Side-chain replacements in a minibinder against a fish cystatin-like protein

The binder covers a surface of strands, loops and a short stretch of helix on a cystatin-like protein from ray-finned fishes (Actinopterygii). This surface combines nonpolar valines and isoleucines with charged and polar side chains. All structures and outcomes here come from computation rather than experiment.

Target sequence: MATQLYLLLFSFTLVLSISFGQEAEIEAIQSEKVHPLGAPVVADPQSPEIQRAAKKAVEEFNRIFRGTNYFRLTEVVSAKIQVTNAIQYIITARIGKTRCKKMEAVDLETCALTKKVLNCDFDVQFHPSDEQYKLTYQKCKR

Starting binder, 63 residues: SPAEERAAELIRRLKAAANAEEAQEIVEEIRIFLRENSGSFSGQEKSDVMIEAYKILLEKLQQ

Structure prediction before any mutation:
Amino acid sequence: MATQLYLLLFSFTLVLSISFGQEAEIEAIQSEKVHPLGAPVVADPQSPEIQRAAKKAVEEFNRIFRGTNYFRLTEVVSAKIQVTNAIQYIITARIGKTRCKKMEAVDLETCALTKKVLNCDFDVQFHPSDEQYKLTYQKCKR
Amino acid sequence: SPAEERAAELIRRLKAAANAEEAQEIVEEIRIFLRENSGSFSGQEKSDVMIEAYKILLEKLQQ
């Protein structure tokens, strides 16, 4: 009776020690991983590069958003650039609902604005290998 | 090749840029050059050049 209980208690403590060691090793592996490439750096909202990335984000917003009218970029409020395995743009922008309907091909810059404005956060990746922009995050609110 | 030599020259100019505004202009020049000469570079080579270019730009933006 006492010998059996002692063996069970001893086995329980060994299992806990093994589990703790594995968790510590996992954290050490993760902490030794290369940090994400540099923190995002503030960039000029008016630069042609930032304006281009923001417009690509709005193009994708229009494709996803179920509304009947196009939105167009009205202002980039702030922008940051981060280098990963791609070029990451972190953009806060304002977009305006236009009077142009989505059913027709239009030059979006010629579309008259309504009063409806959305405040949007966009994450956009540029992939230099194929020159493609990908909208990876969007959140728009009134 | 002449295209690779031109890309290397643009990177050298970027490294020597006096300020972030000049660096941004050169990075745009590199992007356009790679697009217009896409047949002279693999996708990976274009990525490597642009990633290096942006690393240099971000360093200058933080100065």

In the starting model, the binder's third helix lays I51, Y54, L58 and L61 across target residues including V41, I81, V83 and I87, while its M50 meets target P128. Salt bridges join binder E28 to target R52 and binder K46 to target E131. Each variant is made from, and compared with, the baseline, meaning the best design so far.

1. What does R31N do to binding? It impairs predicted binding. R31, in the binder's second helix, rests against target R52 despite their shared positive charge. Asparagine only grazes target V41, and the binder sits differently. Removing the like charge is evidently not enough, and asparagine may be too short to hold this part of the interface. The baseline keeps R31.

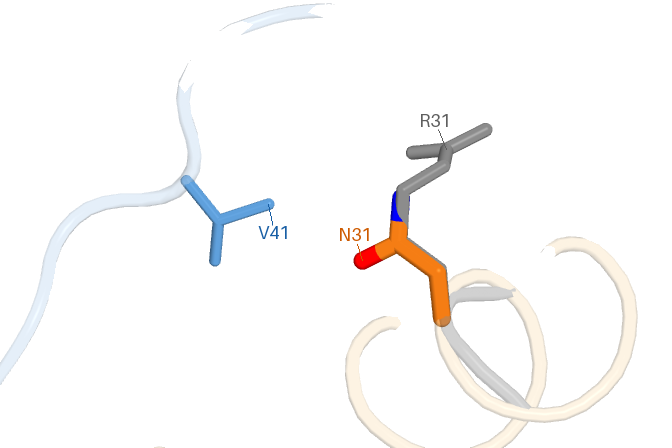
R31N near target V41, with the old binder laid onto the new pose; the old side chain is gray, the new one orange and the target blue. In every panel, a dashed line is a polar contact in that particular model; the discussion ignores those that don't recur across predictions.

2. Does L58W reduce the binder's affinity for the target? Yes, predicted affinity falls sharply. L58, in the third helix, nestles against target V41, I81 and V83, whereas the tryptophan variant cannot be placed reliably. The large indole ring probably does not fit where leucine does. L58 stays.

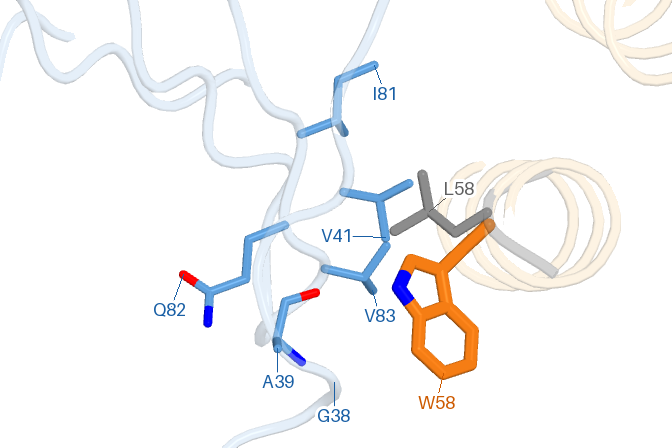
L58W laid onto the earlier design's pose, beside target V41, I81, Q82 and V83.

3. Is M50V predicted to strengthen or weaken binding? It is predicted to weaken it greatly. Methionine reaches from the third helix to target P128, but the shorter valine finds no lasting partner. The binder shifts, and its R31, Y54 and L61 lose their packing on target R52, I81 and V41, respectively. This suggests that methionine helps seat the whole binder, and the baseline retains it.

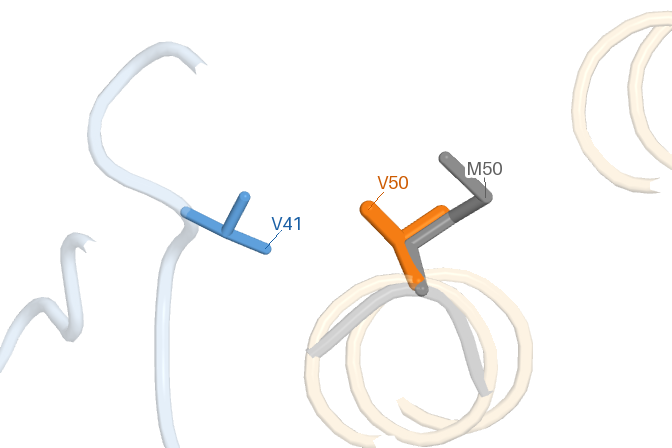
M50V with target V41, the old binder laid onto the new pose.

4. Does R31P strengthen binding to the target? No, modelled binding gets much weaker. Where arginine lay against target R52, proline leaves the binder without a dependable placement. Proline lacks the backbone NH needed for helical hydrogen bonding, so it may distort the second helix. The replacement is dropped.

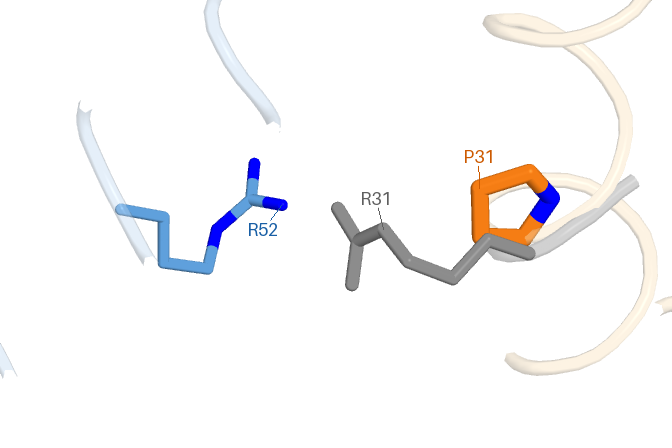
R31P beside target R52.

5. What do E28L and L58D together do to binding? They severely impair predicted binding, and no convincing complex emerges. E28L removes the charge that pairs with target R52, while L58D brings a carboxylate to the position facing nonpolar target V41, I81 and V83. Either could be costly, and their shares cannot be separated. Neither is kept.

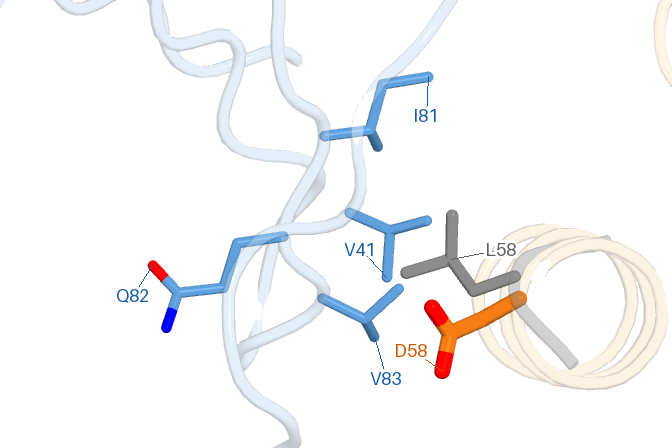
L58D laid onto the earlier design's pose, with target V41, I81, Q82 and V83.

6. Does S47K reduce the binder's affinity? No, predicted affinity increases. Serine, in the third helix, only brushes target loop residues N85, P128 and S129. Lysine lies against N85, and neighboring binder K46 gains a hydrogen bond to the backbone of target S129. Closer engagement of these loops may account for the gain. K47 joins the baseline.

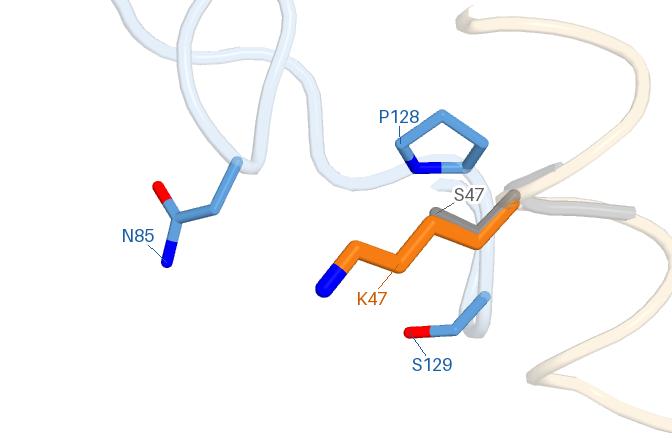
S47K among target N85, P128 and S129.

7. Is the variant with E4K and K55Q predicted to bind more strongly or more weakly? It is predicted to bind more strongly. Binder position 4, in the first helix, has no persistent target contact in either form, and at position 55 glutamine rests on target V83 as lysine did. The contacts do not explain the gain, and neither replacement can be credited alone. Both are carried forward.

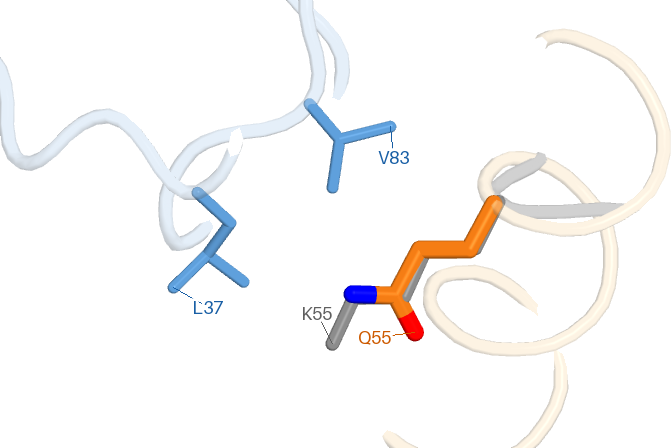
K55Q with target L37 and V83.

8. Does Y54H strengthen binding? Yes, computed binding is stronger. Tyrosine, in the third helix, hydrogen-bonds to target E49 and Y89 and lies against E49, I81 and I87. Histidine keeps the bond to E49 and the packing with E49 and I87, but gives up the rest. The smaller ring may sit more comfortably at this partly polar spot, though the contacts alone do not show why. H54 enters the baseline.

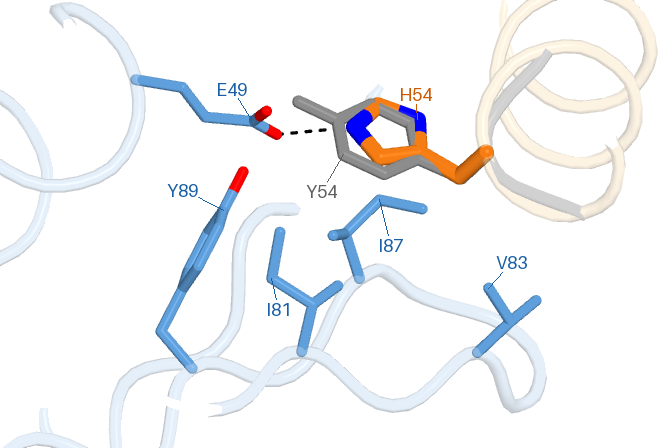
Y54H with target E49, I81, V83, I87 and Y89, the old binder laid onto the new pose.

9. How does K15Q affect binding? It leaves predicted binding essentially unchanged. Neither lysine nor glutamine at this first-helix position holds a contact with the target, which probably explains why losing the charge matters little. The baseline keeps K15.

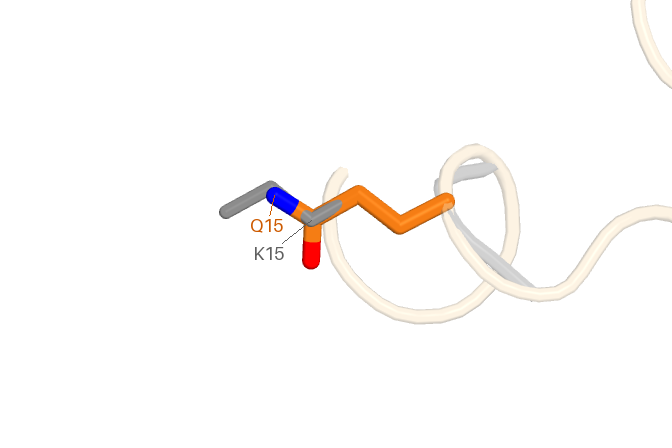
K15Q, with no target residue close enough to be drawn.

10. Do K47A and I51V reduce affinity? No, predicted affinity seems steady. In the current baseline, K47 lies against target N85 and hydrogen-bonds to its backbone, whereas alanine merely skims target P128 and S129. Valine at binder position 51 keeps target V83 but loses A86. The lysine contacts thus appear dispensable in this combination. Neither replacement is adopted.

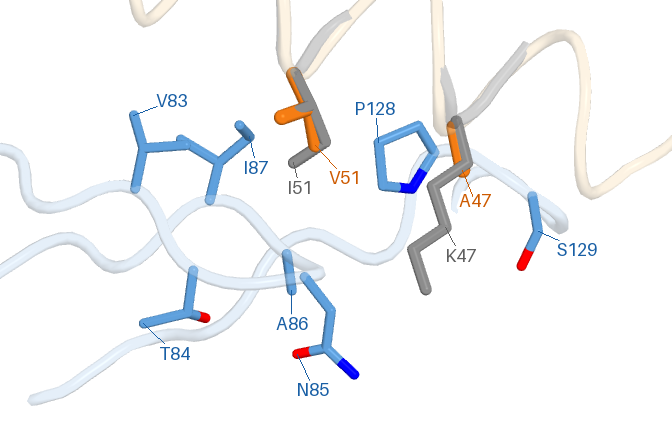
I51V and K47A with target V83, N85, A86, P128 and S129.

11. Is R35S predicted to strengthen or weaken binding? Neither; predicted binding stays about the same. Arginine, in the second helix, leans on target E131, and serine hydrogen-bonds to that glutamate instead. One interaction may stand in for the other, or the position may contribute little. R35 remains.

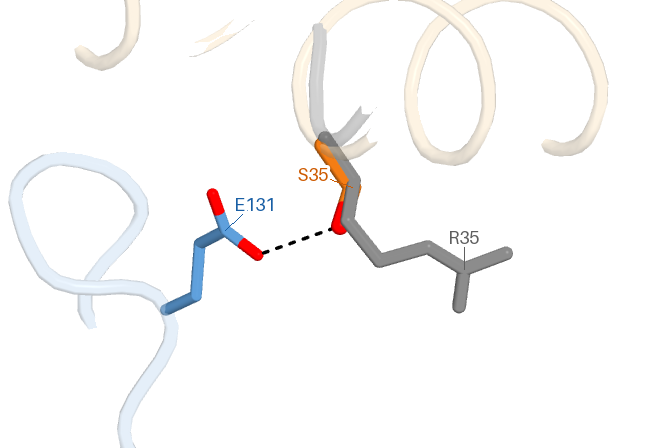
R35S beside target E131.

12. Does R35V strengthen binding? No, modelled binding is much as before. Valine touches target E131 as arginine did. Elsewhere, binder K46 gains packing with target S129, and binder L58 loses it with target V83. Together with the serine result, this suggests that position 35 needs no positive charge. The baseline is unchanged.

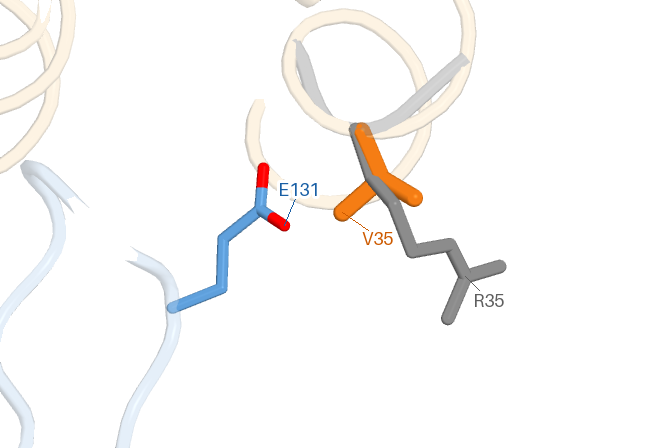
R35V beside target E131.

13. What does R31Q do to binding? It leaves predicted binding about level. Glutamine replaces the like-charge contact with a hydrogen bond to target R52, bonds to target Y133 too, and rests on target F126, which binder M50 now also reaches. These additions bring no clear gain, but glutamine's extra length may explain why it is tolerated where asparagine is not. R31 is retained.

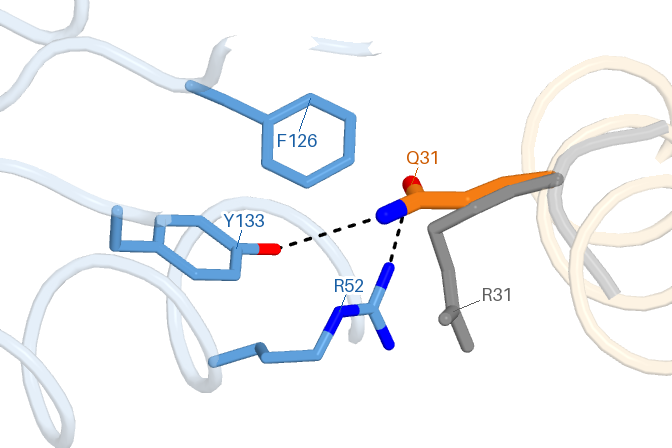
R31Q with target R52, F126 and Y133.

14. Do Q44Y and Q55R reduce affinity? No, computed affinity holds steady. Binder position 44 has no lasting target contact with either side chain. Q55 only grazes target V83 in this baseline, and arginine does the same. Both third-helix positions seem peripheral here, and neither replacement is kept.

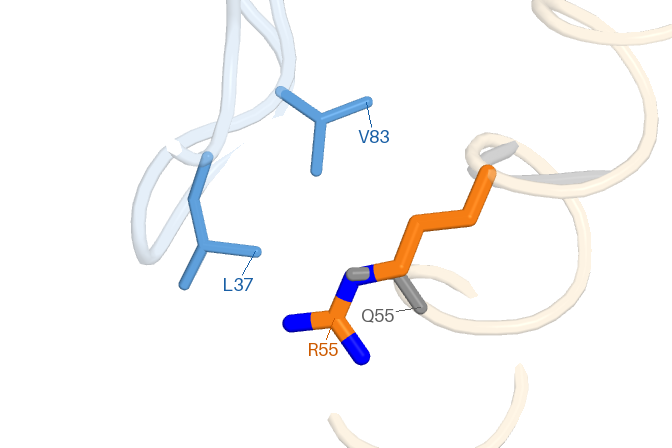
Q55R with target L37 and V83.

15. Is the variant with I51T and L61K expected to bind more strongly or more weakly? Neither; predicted binding is about the same. Threonine trades isoleucine's packing on target V83 and A86 for a faint touch on V83. Lysine keeps leucine's contacts with target V41 and A43, presumably through its hydrocarbon stem. Binder Q24 gains a hydrogen bond to target D44 while binder L58 loses target V83, so gains and losses may cancel. The baseline stands.

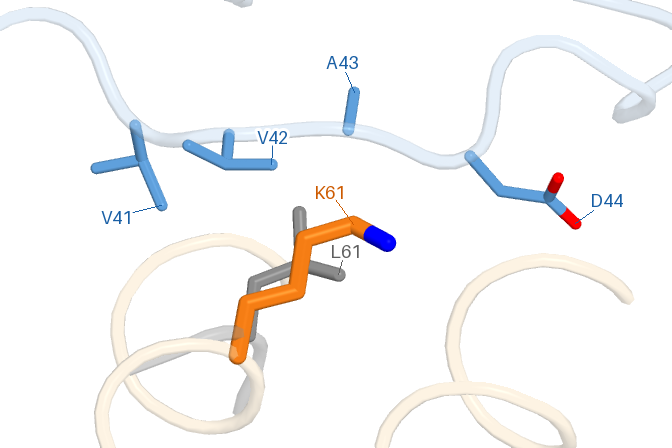
L61K with target V41, V42, A43 and D44.

16. Do K47T and I51L strengthen binding? No, predicted binding hardly moves. Threonine loses lysine's hydrogen bond and packing with target N85, only brushing the nearby loops. Leucine keeps target V83 and A86 and adds N85 and I87, while binder K46 gains packing with target S129. The wider packing may offset the loss of lysine. Neither replacement is carried forward.

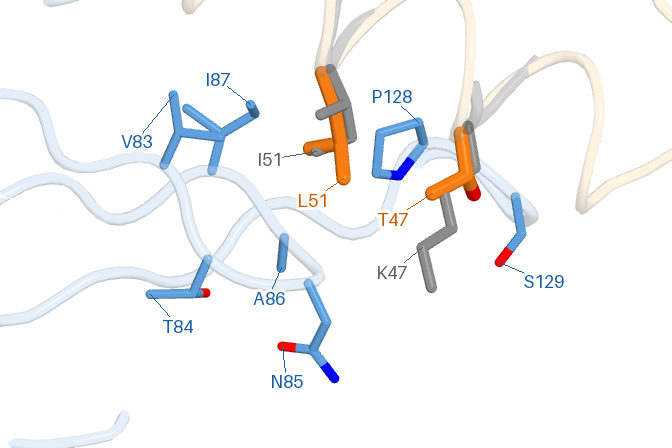
I51L and K47T with target V83, N85, A86, I87, P128 and S129.

The best design overall carries E4K, S47K, Y54H and K55Q. Its predicted binding is far better than that of the start, and its interface is modelled with confidence.

Final sequence: SPAKERAAELIRRLKAAANAEEAQEIVEEIRIFLRENSGSFSGQEKKDVMIEAHQILLEKLQQ

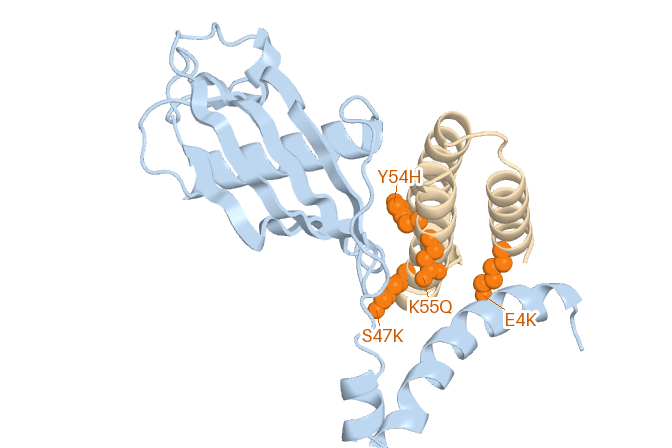
The whole final complex, with the target pale blue, the binder pale orange and the side chains that differ from the start as orange spheres.

Against this target, the predictions favor a third helix with nonpolar side chains of well-matched size. The clearest cases are binder L58 against target V41, I81 and V83, and binder M50 reaching target P128. At binder position 54, histidine is preferred to tyrosine beside target E49 and I87. Around this core, binder E28 and K46 pair with target R52 and E131, although neither is tested alone. Lysine at position 47 improves on serine, yet alanine and threonine are tolerated there alongside replacements at 51.

Binder position 31 appears to suit a long polar side chain, either arginine or glutamine. Position 35 accepts varied chemistry, as do 51 and 61 in the combinations tried. The predictions argue against tryptophan at 58, valine at 50, asparagine or proline at 31, and aspartate at 58 combined with loss of the salt bridge at 28.